# An antibody Fv against bacterial acyl carrier protein

The target is a bacterial acyl carrier protein: MKGTEREVIRDFIITKIAKNSEHREIADHDDIIEKGMIDSLGIMHLIGYLETTFEMKIGDDEILPENFTSVEAITSFVTQSR

The starting Fv, with each chain numbered sequentially, is: VH: EVKLEESGGGLVQPGGSMKLSCAASGFDFSKFEMDWVRQSPEKGLEWVAEIEEEPDNYAIHYAESVKGRFTVSRDDSKSSVYLQMNSLRAEDTGIYYCSGASRRYWGQGTLVTVSA VL: QVVLTQSPGIMSASPGEKVTITCSASSSVIVVYWFQQKPGTSPKLWIYSTDNLESGVPARFRGSGSGTSYSLTISRMEAEDAATYYCQQRSDDTVTFGGGTKLEIK

However plausible they look, all structures and binding effects here are computed, not measured.

## The light-chain loops and the target's first helix

Is it true that light-chain D93G would cost the binder some of its binding? No, binding is predicted to hold. This CDR-L3 aspartate only grazes target M1, and glycine does the same, so the side chain apparently contributes little. The starting design stays.

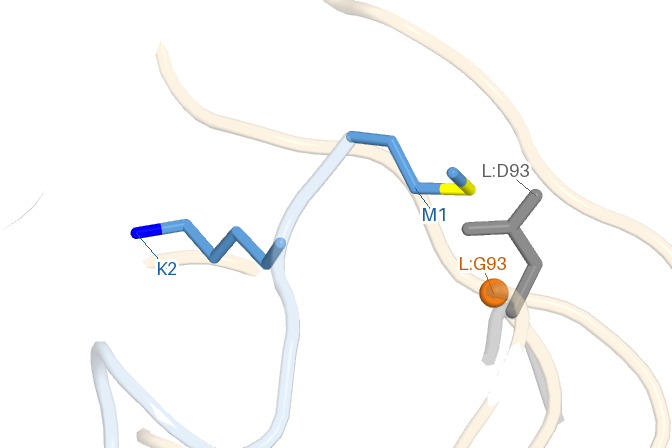
Light-chain D93G near target M1 and K2, with the old side chain gray, the new one orange and target residues blue. Only one of the repeated predictions is pictured each time, with dashes for its possible hydrogen bonds; the discussion ignores those that don't recur across predictions.

What do heavy-chain Y105R and light-chain S49R and S55D together do to the interaction? They are predicted to loosen it severely. Heavy-chain Y105 lay against target E25 and light-chain S49 against D11, both making hydrogen bonds, while light-chain S55 hardly reached R24. Each new charge looks complementary on paper, yet the variant cannot be placed reliably, and no single mutation can be blamed.

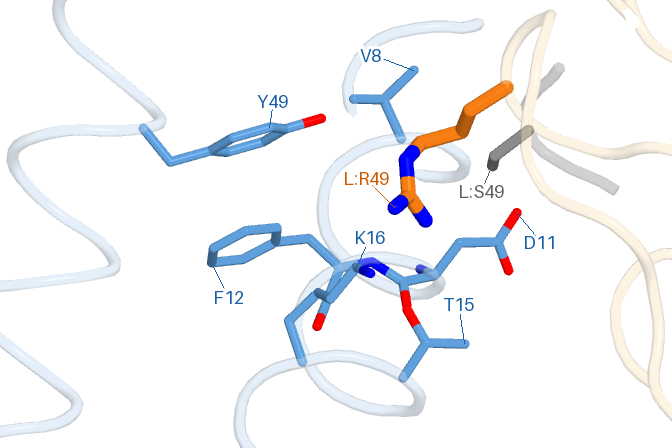
Light-chain S49R among target V8, D11, F12, T15, K16 and Y49.

How does light-chain Y33W compare with the best design so far? It probably matches it. The CDR-L1 tyrosine hydrogen-bonds to target E7 and D11. Tryptophan keeps the bond to D11 and rests against E7 instead. Both are aromatics that can donate a hydrogen bond, which may explain the even trade. Tyrosine stays.

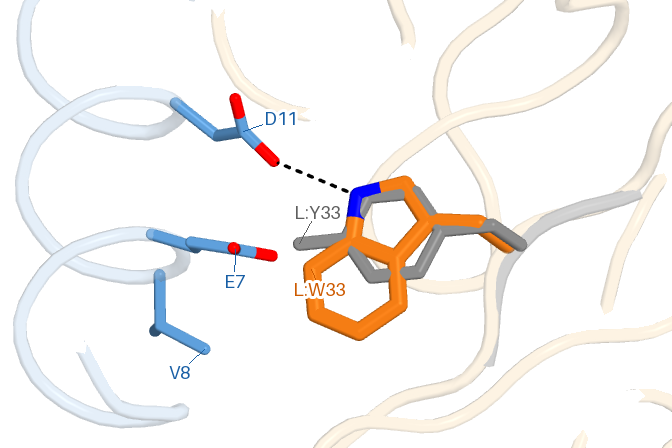
Light-chain Y33W beside target E7, V8 and D11.

## The target's R24–H29 loop and the helix beside it

Would heavy-chain F32K make the binder worse or better? Worse, by prediction. The CDR-H1 phenylalanine lies across target E25, I26 and A27. Lysine gains a salt bridge to E25 and a hydrogen bond to the I26 backbone, but covers less of the loop, and heavy-chain Y105 stops packing against E25. An exposed ion pair competes with water and seems a poor substitute for the ring.

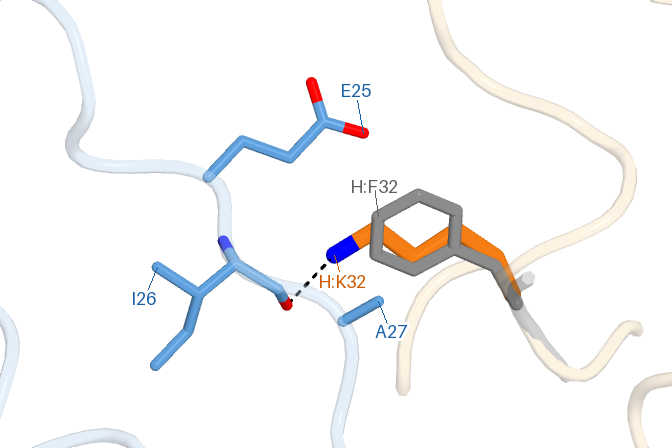
Heavy-chain F32K against target E25, I26 and A27.

Is it true that heavy-chain E53Y and R103Y with light-chain Y33H would cost binding? Yes, the predicted loss is large. Heavy-chain E53 formed a salt bridge with target R6, heavy-chain R103 one with E7, and light-chain Y33 bonded to E7 and D11. The variant has no dependable binding arrangement. Removing these charged partners may be responsible, but the round cannot separate the mutations.

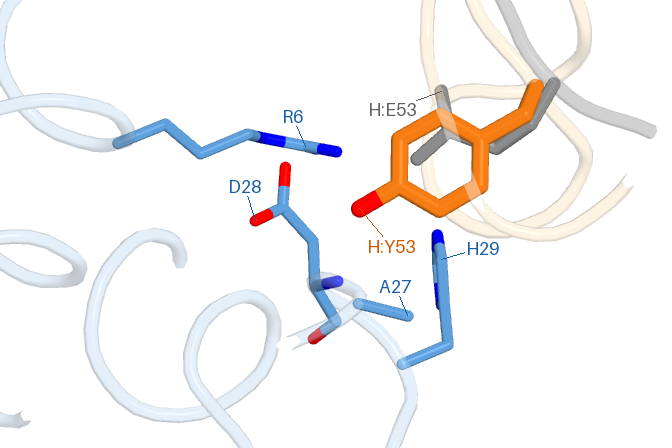
Heavy-chain E53Y, laid onto the earlier design's pose, near target R6, A27, D28 and H29.

What happens to the interaction with light-chain S49R and E54T? It is expected to loosen sharply. In CDR-L2, S49 hydrogen-bonded to target D11 and E54 paired with R24. Again the variant's position on the target is uncertain. Both rounds with S49R end this way, suggesting that arginine is too long here, though it is never tried alone.

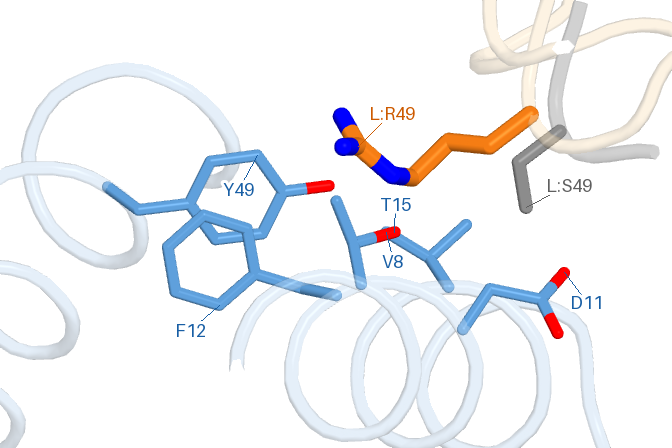
Light-chain S49R with target V8, D11, F12, T15 and Y49.

How does heavy-chain R104Y measure up to the best design so far? It probably outperforms it. The CDR-H3 arginine sat near target R24, positive against positive. Tyrosine hydrogen-bonds to D11 and leans on H23, while heavy-chain G26, F27 and F32 make new contacts with R24. Relief of repulsion plausibly drives the gain, even though heavy-chain E53 loses its bridge to R6. R104Y is carried forward.

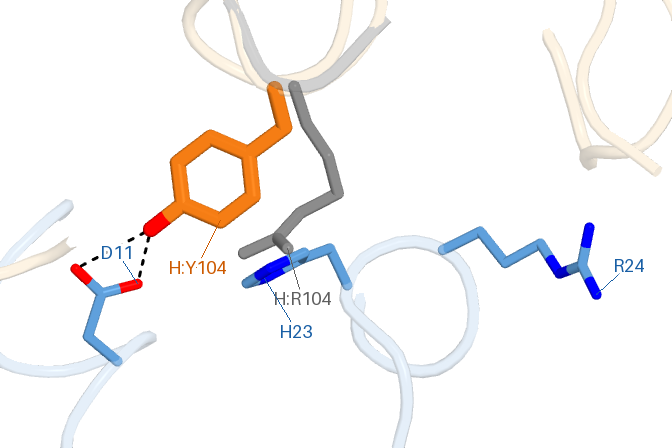
Heavy-chain R104Y with target D11, H23 and R24.

## CDR-H2 and the charges around target K2 and E7

Would heavy-chain E53Y and D56S with light-chain R90K make binding worse or better? Far worse, the prediction says. Heavy-chain E53 and D56 by now both pair with target K2. Tyrosine instead hydrogen-bonds to D28, and serine only brushes R6. At light-chain position 90, lysine keeps the salt bridge to E7 but gives up arginine's contacts with K2, G3 and T4. The binder shifts, perhaps because so much of its hold on the target's N terminus disappears at once.

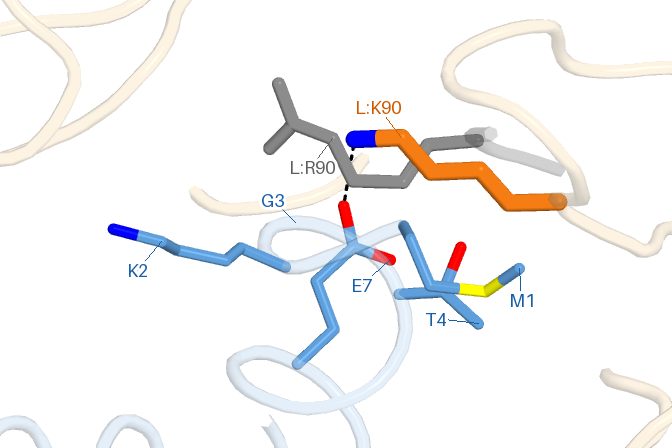
Light-chain R90K near target M1, K2, G3, T4 and E7.

Is it true that heavy-chain F32Y and D56L with light-chain Y33K would weaken binding? Yes, and the predicted drop is steep. Heavy-chain Y32 still covers target I26 and A27, exchanging R24 for E25. Heavy-chain L56 touches R6 but abandons the K2 salt bridge and the H29 hydrogen bond. Light-chain K33 replaces a hydrogen bond to D11 with salt bridges to E7 and D11. The binder moves on the target, and those new ion pairs do not rescue the combination.

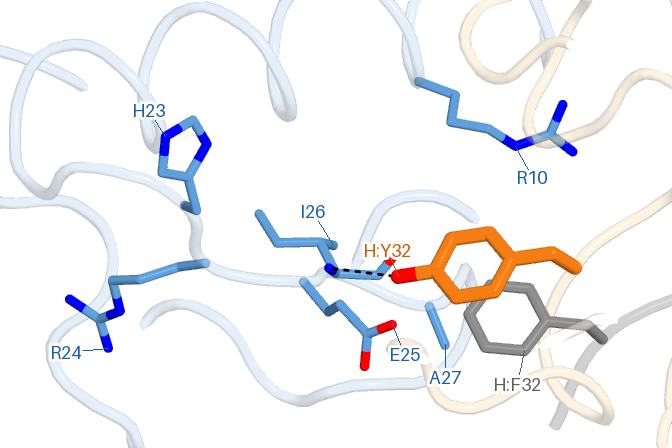
Heavy-chain F32Y beside target R10, H23, R24, E25, I26 and A27.

## Light-chain position 49 and target D11

What does light-chain S49Y do to the interaction? It loosens it, in the computed complex. Tyrosine packs against target V8 and D11 and hydrogen-bonds to the target's own Y49, but serine's bond to D11 is gone. Heavy-chain G26, F27 and F32 also let go of R24. The larger side chain may make its contacts at the price of nudging the whole Fv.

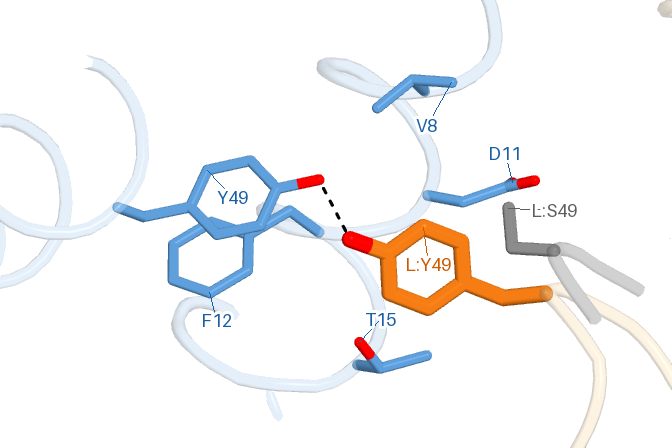
Light-chain S49Y among target V8, D11, F12, T15 and Y49.

How do heavy-chain D56A and light-chain S49D compare with the best design so far? Together they probably underperform it. Alanine loses the salt bridge to target K2 and scarcely reaches H29. The new light-chain aspartate touches V8 but puts a negative charge beside D11, where serine offered a hydrogen bond. Either the lost attraction or the added repulsion could account for the decline.

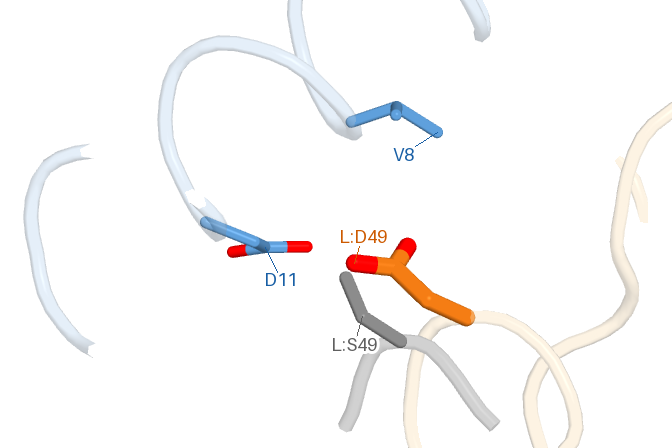
Light-chain S49D next to target V8 and D11.

Would heavy-chain E52L with light-chain S49Y leave the binder worse or better? Worse, as modelled. In CDR-H2, E52 hydrogen-bonded to the backbone of target M1 and K2, which leucine's side chain cannot do, and leucine merely skims R6. The light-chain tyrosine contacts target D11, F12 and Y49, again without serine's bond to D11. Since S49Y is unfavorable alone, the cost of E52L remains unclear.

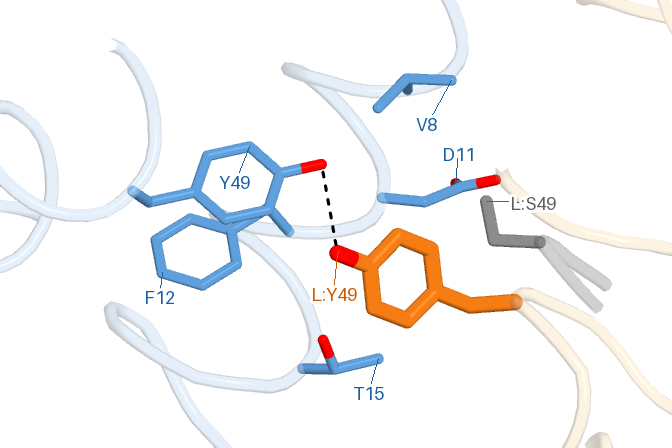
Light-chain S49Y with target V8, D11, F12, T15 and Y49.

## CDR-L3 and the target's N terminus

Is it true that heavy-chain G26Q with light-chain R90E and D92W would cost binding? Yes, a loss is predicted. Glutamine gives up the glycine's backbone hydrogen bond to target R24. Light-chain E90 finds a salt bridge with R6 but sets a like charge next to E7, the arginine's former partner. Light-chain W92 removes an acid from near E5, yet makes only glancing contact with M1 to G3. The charge reversal is a reasonable suspect, though it is not isolated.

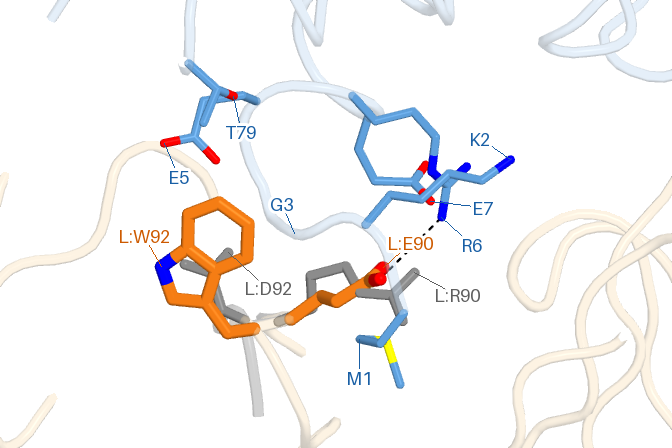
Light-chain R90E and D92W near target M1, K2, G3, E5, R6, E7 and T79.

What do heavy-chain S102G and light-chain V31A and R90N do to the interaction? They are predicted to tighten it. Glycine gives up serine's hydrogen bonds to target E7 and R10, and alanine mostly withdraws from V8. Asparagine swaps the E7 salt bridge for a hydrogen bond, keeps the bond to the K2 backbone and adds a backbone-to-backbone bond with T4. Light-chain I30 now meets E5, and light-chain D93 meets M1. Smaller side chains may let the surfaces settle closer, but the credit belongs to the set, and all three are kept.

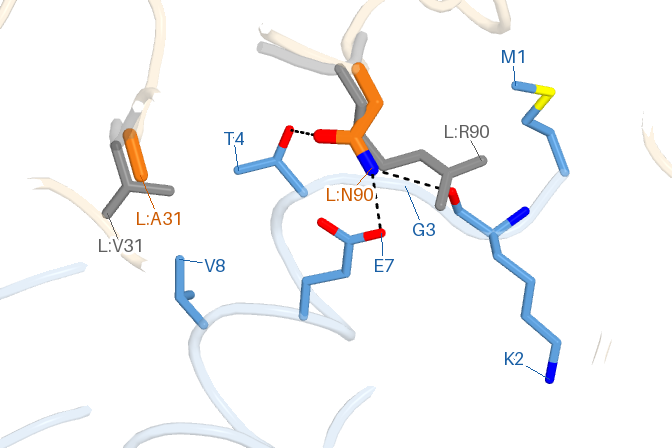
Light-chain R90N and V31A with target M1, K2, G3, T4, E7 and V8.

## Packing along the target's helices and loop

How does heavy-chain A101M fare against the best design so far? It probably falls short. This CDR-H3 alanine has only a faint contact with target R10. Methionine reaches E25, but heavy-chain V2, G26 and F27 lose their contacts with R24. The added bulk may disturb how the heavy chain seats on the loop, so alanine stays.

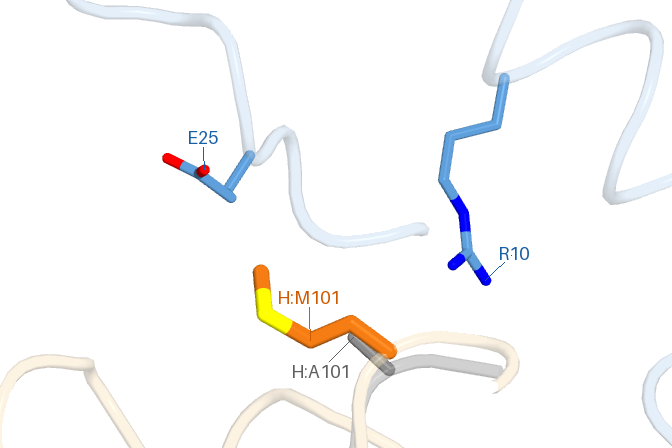
Heavy-chain A101M with target R10 and E25.

Would light-chain I30L and Y48M make the binder worse or better? Better, according to the prediction. Leucine keeps isoleucine's packing on target T4, E5 and F54 but leaves V8. At framework position 48, methionine keeps D11 and leaves H23. Light-chain Y33 gains packing on D11 and a hydrogen bond to the E7 backbone, and heavy-chain F32 regains E25. The mutated residues' own contacts do not explain the gain, which may come from their neighbors fitting better. Heavy-chain V2, G26 and F27 release R24 here too, so those contacts appear dispensable. Both mutations are carried forward.

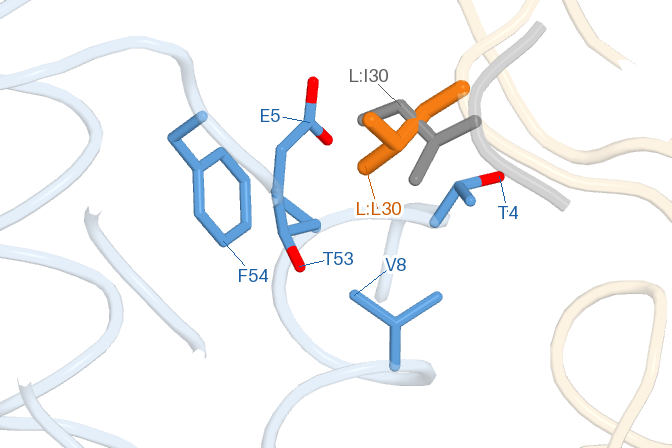
Light-chain I30L among target T4, E5, V8, T53 and F54.

Is it true that heavy-chain E53Y alone would cost binding? Yes, the predicted loss is large. Tyrosine still rests on target H29 and hydrogen-bonds to R6, but the salt bridge to K2 disappears. Heavy-chain E52 and D56 form bridges with R6, while heavy-chain E33, W47 and E50 lose contacts with M1 or K2. Despite sitting near target D28, the glutamate seems to organize this region, which fits both earlier combinations containing E53Y.

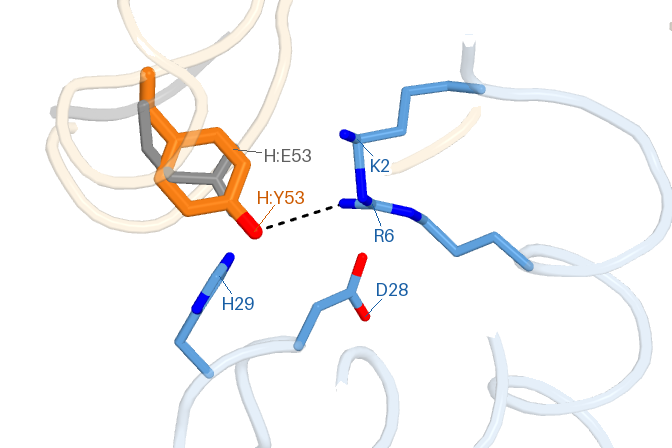
Heavy-chain E53Y near target K2, R6, D28 and H29.

## What this target wants from a binder

The best design overall carries heavy-chain S102G and R104Y with light-chain I30L, V31A, Y48M and R90N. It is predicted to bind far better than the start, with a confidently modelled interface.

Its sequence is: VH: EVKLEESGGGLVQPGGSMKLSCAASGFDFSKFEMDWVRQSPEKGLEWVAEIEEEPDNYAIHYAESVKGRFTVSRDDSKSSVYLQMNSLRAEDTGIYYCSGAGRYYWGQGTLVTVSA VL: QVVLTQSPGIMSASPGEKVTITCSASSSVLAVYWFQQKPGTSPKLWIMSTDNLESGVPARFRGSGSGTSYSLTISRMEAEDAATYYCQQNSDDTVTFGGGTKLEIK

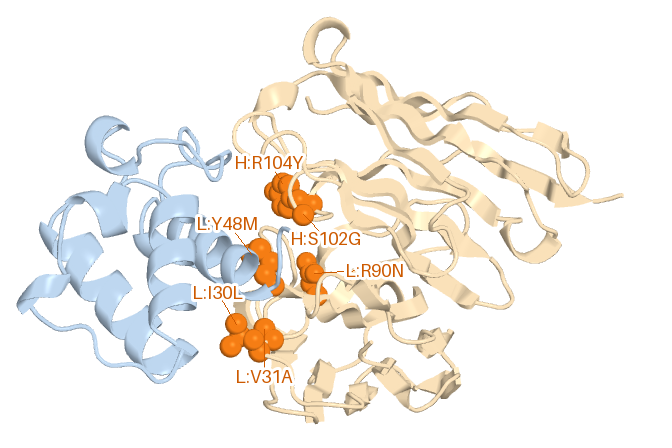
The final complex, with the target pale blue, the binder pale orange and side chains that differ from the start as orange spheres.

At the target's N terminus, the predictions favor an acidic CDR-H2. Heavy-chain E53 and D56 pair with K2, while E50 and E52 bond to the backbone of the first residues. The evidence is strongest for E53. From the other side, light-chain N90 supplies neutral hydrogen bonds to K2, T4 and E7.

Along the first helix, they favor heavy-chain R103 opposite E7, an aromatic hydrogen-bond donor at light-chain 33 and a small residue at light-chain 49. Light-chain L30 and M48 provide nonpolar packing, and the small heavy-chain G102 and light-chain A31 belong to a favorable set. On the target's loop, they favor phenylalanine at heavy-chain 32 across E25 to A27, with uncharged heavy-chain Y104 and acidic light-chain E54 beside R24.

The predictions argue against like charges facing R24, E7 or D11, against extra bulk at light-chain 49 or heavy-chain 101, and against stripping the acids around K2. A new salt bridge or larger side chain is worth having only if the rest of the interface still fits.